Side-chain changes in a minibinder against isopentenyl-diphosphate Delta-isomerase

A binder at this site has to deal with greasy side chains, flexible positive charges and exposed backbone, all close together. Covering nonpolar surface is generally favorable, but every polar group taken out of water needs a new partner. The target is isopentenyl-diphosphate Delta-isomerase from Bacillota, and the binder is an 82-residue miniprotein. The complexes described here are computed models, and every binding outcome is predicted from them rather than measured.

Target sequence: MEIWDILDKQGNKTHRTIVRGEELKDGEYHLVVHIWIMNSKGEFLIQRRADTLKLMPGMWAATGGSALAGEDSKTAALREVKEELGIDINSDSIHKIWRVTRKHNLADVWFVKDDVNIEDLELLEEEVSHAKWVTKEELKSMVTKGEFHNYGAEYFRKLYEYALDTY

Starting binder sequence: MLLFDLSDDYQGEVPEDATDEELIKILSEAVEDYYGGDLAENGRRQNFFIYDGDKLKAKVSLFYEDPESDDPEDIKVSIEEA

Structure prediction before any mutation:
């Protein structure tokens, strides 16, 4: 059972909590994290959602999940990478690059440069069926083909801009 | 009514007996609501997962066959039953 902090639109804690699956009211948000890992070749590490998941089964996506009550954004990002991919990312190397506001969540987008070895991954099979490195061109193709989750045109533009600036 | 997921943070409903035209209308409106722009501006293809209660029933896709069309009337729907 997951418990989330309820935030206002500015991301401030309201000091109330909600159980995952319960309905957030208008003006109530919870924190979500997305984590993009890029290697020295400029490739992105992506994961395939397990076929047994309720939401978007079998779709490719970035690593991500909901922050738990009492977690800050960075802690949640590092925890999700560890839980889903089985690796430890240096907390000093991960950077929040922007926040996306949706109806009932604030999504913090985290970026890290790391030459993670695919052989070192320990996938949480209940959530992640596969992981692989893809080039920017391969990622764009997968989105167009409907194989990768469509985070939206502005989201991808900002991601690619940031990746280029730090490559 | 059946539930659809556009994303982990956007859900809506479609009639159980929706025609292709009704699906295109409802789901195109969801794209505009979620992204703030239409399908042509946002990838030209969008998947939706359709549920009957907790059971995945179908994967529905909106898409353009014509790479040069931005006309909403040219949007197609494909349905892949689970």
């Amino acid at each position: 059972m997951e418990i989330w902090d309820i935030l206002d639109k500015q991301g401030n804690k309201t000091h109330r909590t909600i159980v995952r699956g319960e309905e957030l009211k208008d003006g109530e948000y919870h924190l979500v994290v997305h984590i993009w890992i890029m290697n020295s070749k400029g490739e992105f590490l992506i994961q395939r959602r397990a076929d047994t998941l309720k939401l978007m089964p079998g779709m490719w996506a970035a690593t991500g999940g909901s922050a738990l009550a009492g977690e800050d954004s960075k802690t949640a990002a590092l925890r999700e990478v560890k839980e889903e991919l089985g690796i430890d990312i240096n907390s000093d190397s991960i950077h929040k690059i922007w926040r996306v506001t949706r109806k009932h969540n604030l999504a913090d987008v985290w970026f890290v440069k790391d030459d993670v070895n695919i052989e070192d991954l320990e996938l949480l099979e209940e959530e992640v069926s596969h992981a692989k490195w893809v080039t920017k061109e391969e990622l764009k193709s997968m989105v167009t083909k409907g194989e990768f989750h469509n985070y939206g045109a502005e989201y991808f533009r900002k991601l690619y801009e940031y990746a280029l600036d730090t490559y | 009514m059946l539930l659809f997921d556009l994303s982990d943070d956007y859900q809506g409903e479609v009639p159980e007996d929706a025609t292709d035209e009704e699906l295109i209308k409802i789901l195109s409106e969801a794209v505009e609501d979620y992204y703030g722009g239409d399908l042509a501006e946002n990838g030209r293809r969008q998947n939706f997962f359709i549920y009957d209660g907790d059971k995945l029933k179908a994967k529905v896709s909106l898409f353009y066959e014509d790479p040069e069309s931005d006309d909403p009337e040219d949007i197609k729907v494909s349905i892949e039953e689970a």

Each candidate is made from, and compared with, the best design so far, which I call the parent.

The first candidate puts glutamate in place of Tyr34, on the binder's first helix, where the tyrosine lies against target Arg102 and hydrogen-bonds to it. Predicted binding is about the same. Glutamate still rests on Arg102 and adds a hydrogen bond to the backbone of target Lys103, while binder Asn42 and Gln46 lose bonds elsewhere. Gains and losses may cancel, and the change is not kept.

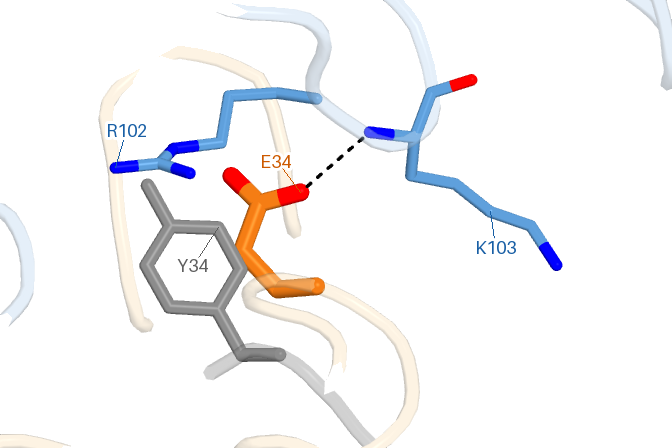
Glutamate (orange) in place of binder Tyr34 (gray), with target Arg102 and Lys103 in blue. The close-ups each come from a single predicted structure, whose polar contacts are dashed; the text follows the consensus of the predictions, so the two can differ.

Next door, isoleucine goes in place of Tyr35, which hydrogen-bonds to the side chain and backbone of target Asn150 and touches Gly152. The modelled interaction holds steady. Isoleucine retains only the Gly152 contact, but binder Asp9 gains a salt bridge to target Arg102, and binder Tyr34 and Arg45 gain hydrogen bonds, which perhaps compensates. The parent keeps its tyrosine.

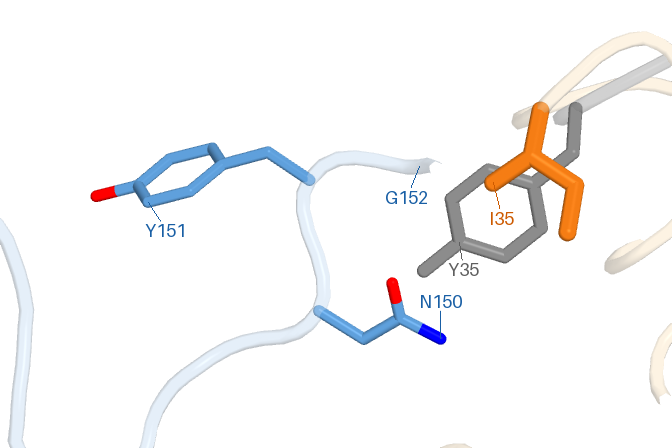
Isoleucine in place of binder Tyr35, with target Asn150, Tyr151 and Gly152.

On the binder's third strand, leucine goes in place of Phe49, whose ring sits on target Met56, Pro57 and Met59. Predicted binding is far weaker, and the binder can no longer be placed reliably on the target. Leucine is hydrophobic too, so I infer that this patch needs the breadth or flatness of the ring.

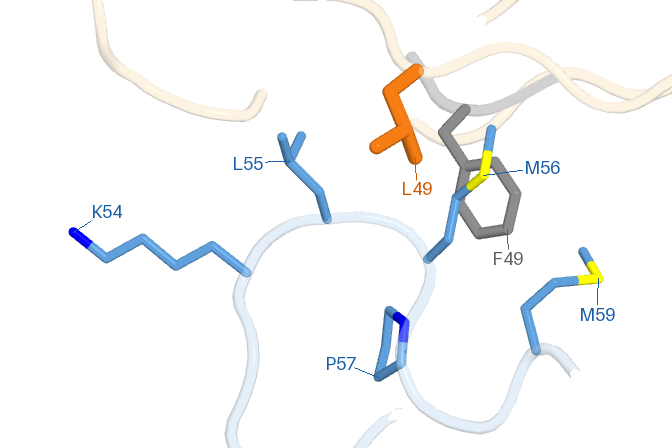
Leucine in place of binder Phe49, with target Lys54, Leu55, Met56, Pro57 and Met59.

The same strand takes aspartate in place of Asn47, which hydrogen-bonds to the backbone of target Gly146. This is predicted to diminish binding. Aspartate only grazes Gly146 and target Met59. It cannot donate a hydrogen bond as the amide can, and a charge is probably unwelcome beside a methionine and a backbone carbonyl.

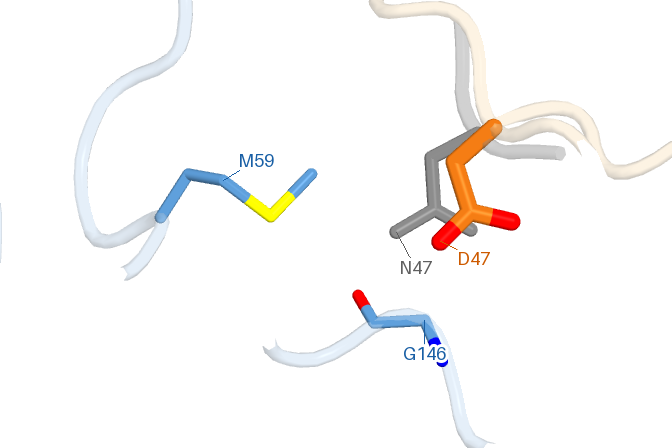
Aspartate in place of binder Asn47, with target Met59 and Gly146.

On the first strand, leucine goes in place of Asp5, which lies against target Leu55. The modelled interaction gets stronger, and this candidate becomes the parent. Leucine covers the same target residue, while binder Asp8 now touches target Met56 and binder Tyr51 hydrogen-bonds to that methionine's backbone. A hydrocarbon likely suits Leu55 better than a carboxylate that must shed water to approach it.

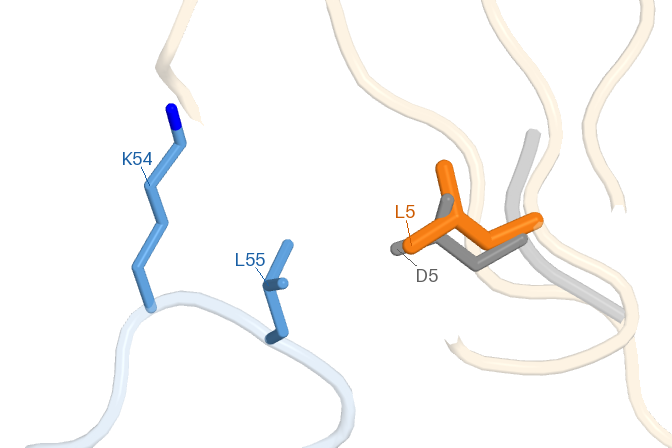
Leucine in place of binder Asp5, with target Lys54 and Leu55.

With Leu5 carried forward, the next candidate has leucine in place of Gln46, a third-strand residue that hydrogen-bonds to target Asn150. Predicted binding is much weaker. Leucine reaches Asn150 but cannot bond to it, and nearby contacts give way, including the bond from binder Asn42 to the backbone of target Ala153. The glutamine seems to support a local polar network in this parent.

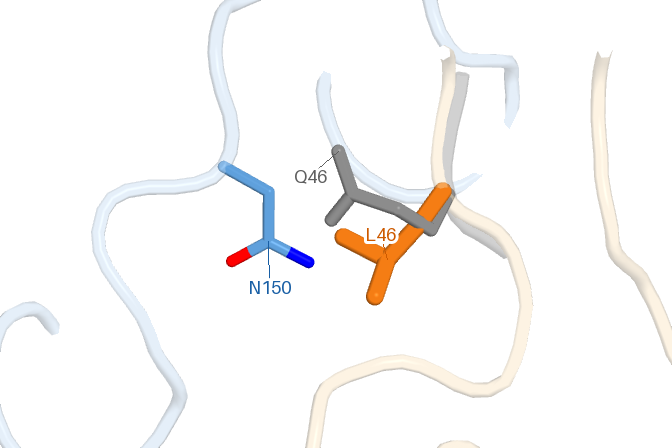
Leucine in place of binder Gln46, beside target Asn150.

Back on the first strand, tryptophan goes in place of Leu5, the partner of target Leu55. Predicted binding hardly moves. The indole rests on Leu55 and finds nothing further, which suggests that a modest nonpolar side chain already collects what this spot offers. Leucine stays.

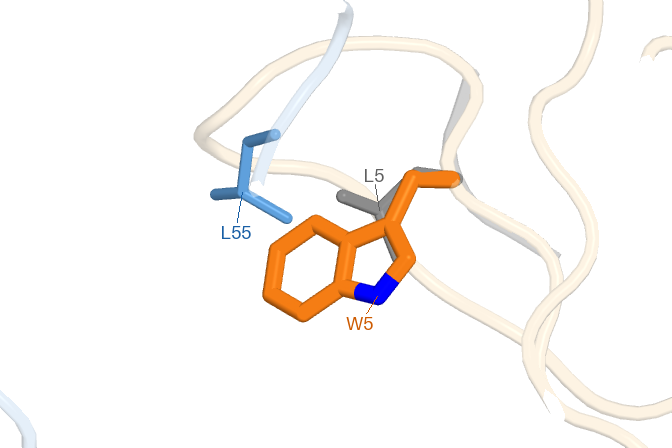
Tryptophan in place of binder Leu5, beside target Leu55.

Another candidate carries methionine in place of Phe49, the ring over target Met56, Pro57 and Met59. The modelled interaction gets weaker. Methionine holds only Met56, and binder Asp8 and Tyr51 lose their contacts with that residue. A slender, flexible chain apparently cannot span the patch as the ring does.

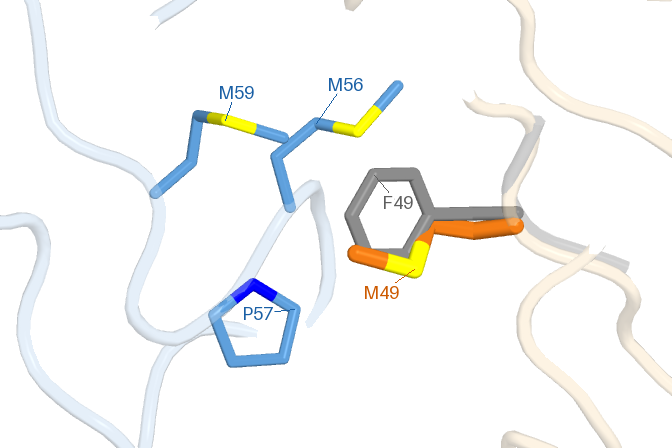
Methionine in place of binder Phe49, with target Met56, Pro57 and Met59.

Leucine in place of Phe49 comes up again, now in the Leu5 parent, where the ring covers the same methionines and proline. The change is predicted to diminish binding sharply, and the model again finds no dependable arrangement of the complex. The leucine at position 5 evidently cannot make up for the missing ring.

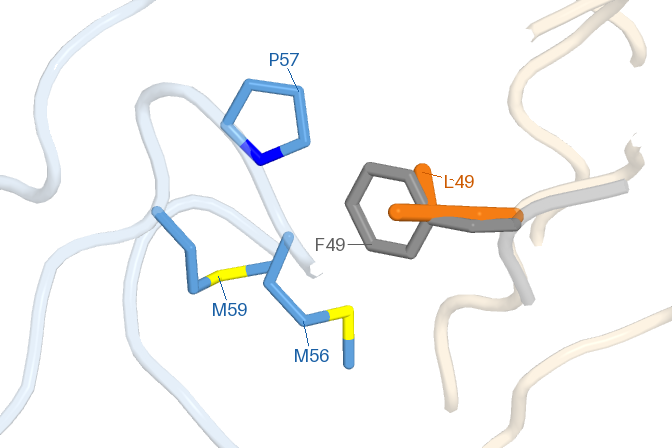
Leucine in place of binder Phe49, with target Met56, Pro57 and Met59.

On the helix, glutamine goes in place of Tyr34, which in this parent leans on target Arg102. Predicted binding is essentially unchanged. Glutamine scarcely reaches the arginine, but binder Tyr35 now lies against it and may fill in for its neighbor. The parent is retained.

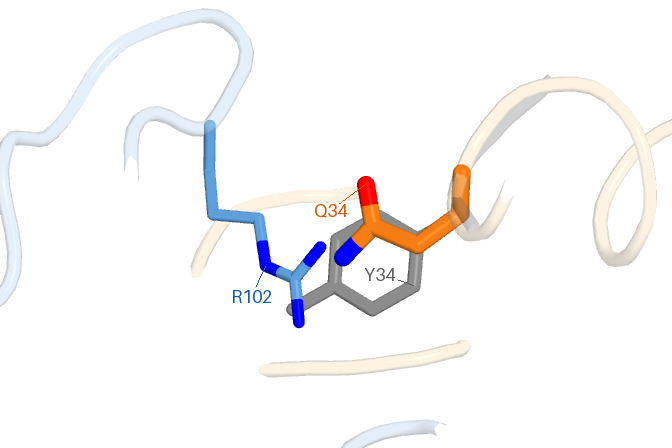
Glutamine in place of binder Tyr34, beside target Arg102.

Isoleucine in place of Tyr35 also returns. Here the tyrosine hydrogen-bonds to the backbone of target Asn150 and lies along Asn150, Tyr151 and Gly152. This time predicted binding is weaker. Isoleucine again touches only Gly152, and new polar contacts from binder Asp8 and Tyr34 do not restore the balance. The tyrosine covers more of the loop than it does in the starting design, which may be why the same change now has a cost.

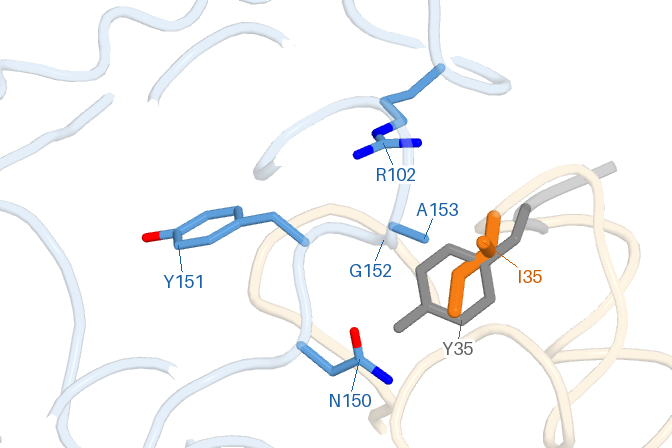
Isoleucine in place of binder Tyr35, with target Arg102 and Asn150 through Ala153.

The next change is leucine in place of Tyr34, the ring against target Arg102. The modelled interaction gets weaker. Leucine keeps that contact, but binder Tyr35 loses its packing against target Asn150, and binder Asp8 leaves target Met56. Glutamine causes those same losses without penalty, so the contacts do not explain the result. Since tyrosine, glutamate and glutamine all serve, a polar tip may matter beside the arginine.

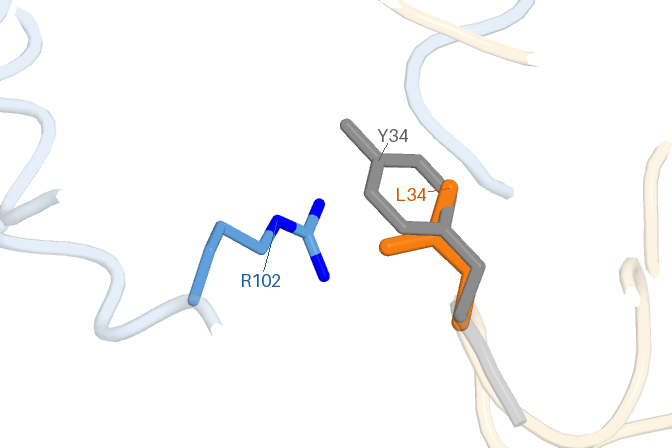
Leucine in place of binder Tyr34, beside target Arg102.

Aspartate then goes in place of Phe49, over target Met56, Pro57 and Met59. Predicted binding is far weaker, with no trustworthy placement of the binder to inspect. A short, charged side chain presumably leaves the patch uncovered and is costly to bury there.

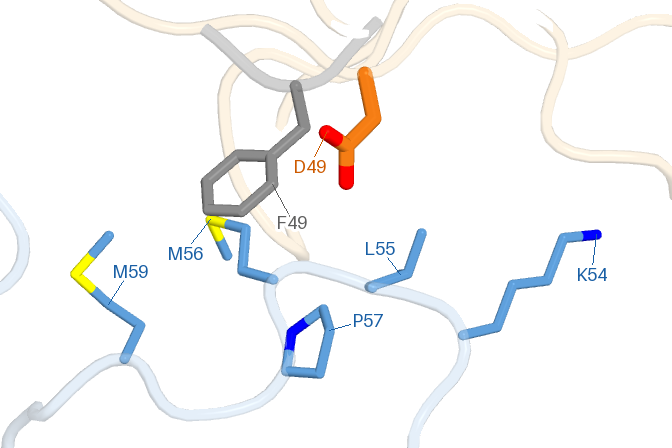
Aspartate in place of binder Phe49, with target Lys54, Leu55, Met56, Pro57 and Met59.

In a binder loop, glutamate goes in place of Pro67, which makes no lasting contact with the target. The change leaves predicted binding about where it was and is not kept. Glutamate finds no steady partner either, so the position is probably too remote to matter.

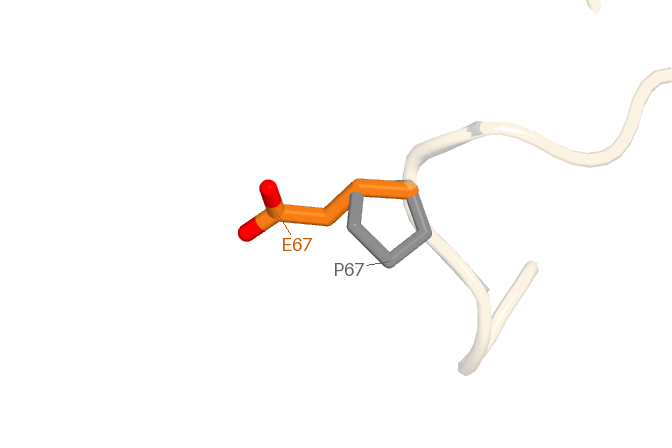
Glutamate in place of binder Pro67, with no target residue near enough to show.

The third strand next takes valine in place of Asn47, which touches target Gly146 and hydrogen-bonds to its backbone. This is predicted to boost binding, and Val47 joins Leu5 in the parent. Valine gives up the hydrogen bond but sits against both Gly146 and target Met59, plausibly extending the nonpolar contact around binder Phe49. Its branched shape also suits a strand. Taken with the aspartate result, this suggests that nonpolar packing is worth more here than a polar bond.

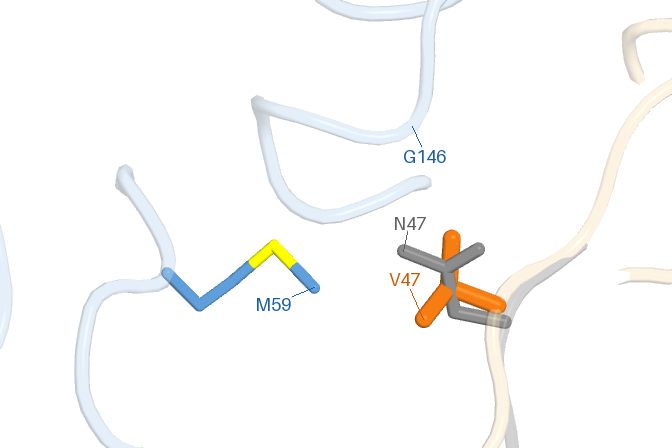
Valine in place of binder Asn47, with target Met59 and Gly146.

On that parent, tryptophan goes in place of Tyr35, which still runs along target Asn150, Tyr151 and Gly152 and bonds to the Asn150 backbone. Predicted binding is weaker. The indole leaves that loop for target Arg102, and binder Asn42 and Tyr51 lose hydrogen bonds to the target backbone, although binder Leu5 and Asp8 gain contacts. The larger ring may simply not fit where tyrosine does.

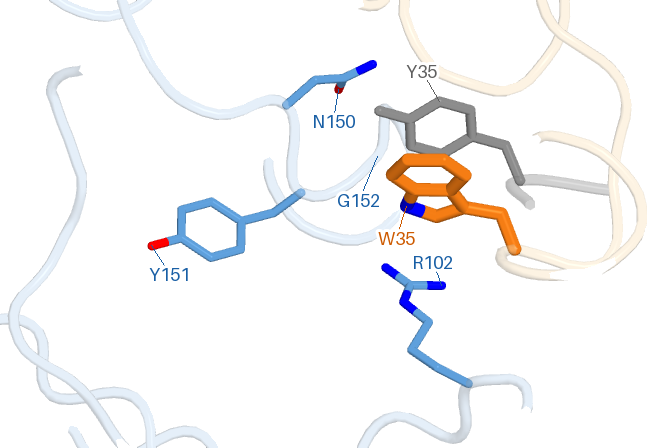
Tryptophan in place of binder Tyr35, with target Arg102, Asn150, Tyr151 and Gly152.

The next candidate combines two loop changes, glutamate in place of Asp8 and arginine in place of Asn42. In the parent, Asp8 touches target Met56, while Asn42 bonds through its own backbone to target Asn150 and also bonds to the backbone of target Ala153. Predicted binding is stronger, and both changes are carried forward.

The binder shifts on the target. Its Glu8 lies against target Trp4 and Leu55 and forms a salt bridge with Arg20, and its Arg42 hydrogen-bonds to the backbones of Asn150 and Ala153. Binder Asp9 picks up target His30, while binder Tyr35 lets go of Asn150 and Gly152. The longer side chains may favor this new seating, but neither change is tested alone, so neither can take the credit.

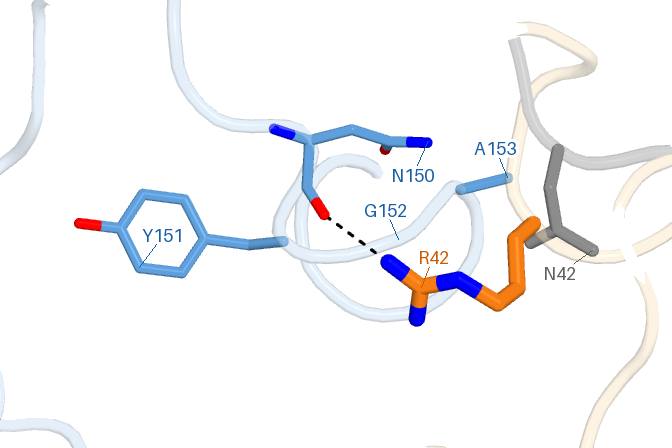
Arginine in place of binder Asn42, with target Asn150, Tyr151, Gly152 and Ala153.

Leucine then goes in place of Arg42, which bonds to the backbones of target Asn150 and Ala153. The modelled interaction gets weaker. Leucine's main chain still bonds to both residues, and binder Tyr35 and Gln46 regain bonds to Asn150, but the arginine's side-chain bond is gone and binder Glu8 slips off target Leu55. Arginine therefore looks useful relative to leucine, perhaps as a hydrogen-bond donor, though this does not tell us how it compares with asparagine.

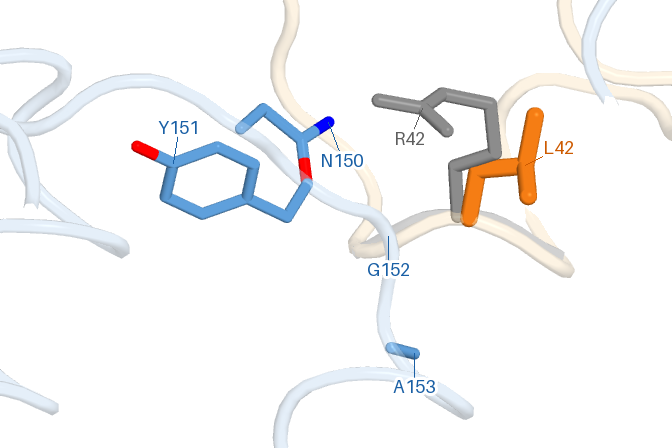
Leucine in place of binder Arg42, with target Asn150, Tyr151, Gly152 and Ala153.

The best design overall has leucine in place of Asp5, glutamate in place of Asp8, arginine in place of Asn42 and valine in place of Asn47. Its predicted binding is far stronger than that of the starting design, and its interface is modelled with confidence.

Final binder sequence: MLLFLLSEDYQGEVPEDATDEELIKILSEAVEDYYGGDLAERGRRQVFFIYDGDKLKAKVSLFYEDPESDDPEDIKVSIEEA

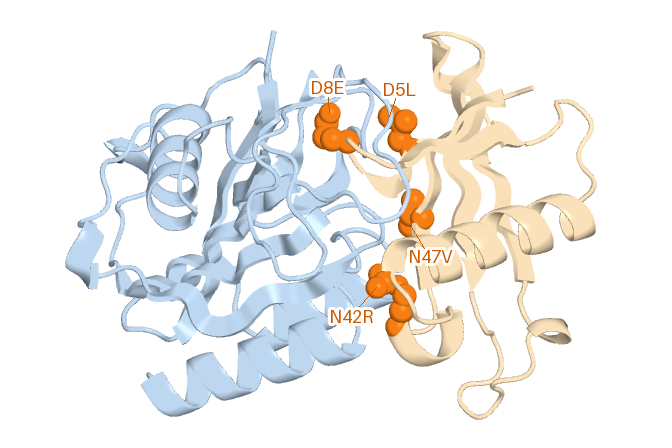
The whole final complex, with the target in pale blue, the binder in pale orange and the side chains that differ from the start as orange spheres.

What the predictions favor against this target is a fitted nonpolar center with polar contacts around it. Binder position 49 wants phenylalanine over target Met56, Pro57 and Met59, with a compact hydrophobe such as valine beside it at 47. Position 5 wants a nonpolar partner for target Leu55, and leucine is enough.

Around that center, the models favor binder Glu8 and Arg42 as a pair, reaching target Arg20 and the backbone around Asn150. Tyrosine is the safest choice at binder position 35 and glutamine at 46, although both are tested only before the binder shifts. Position 34, beside target Arg102, accepts several side chains with polar tips. The things to avoid are aspartate against the nonpolar surface at binder positions 5, 47 or 49, an aliphatic substitute for the ring at 49, extra bulk at 35, and leucine at the polar positions 34, 42 and 46.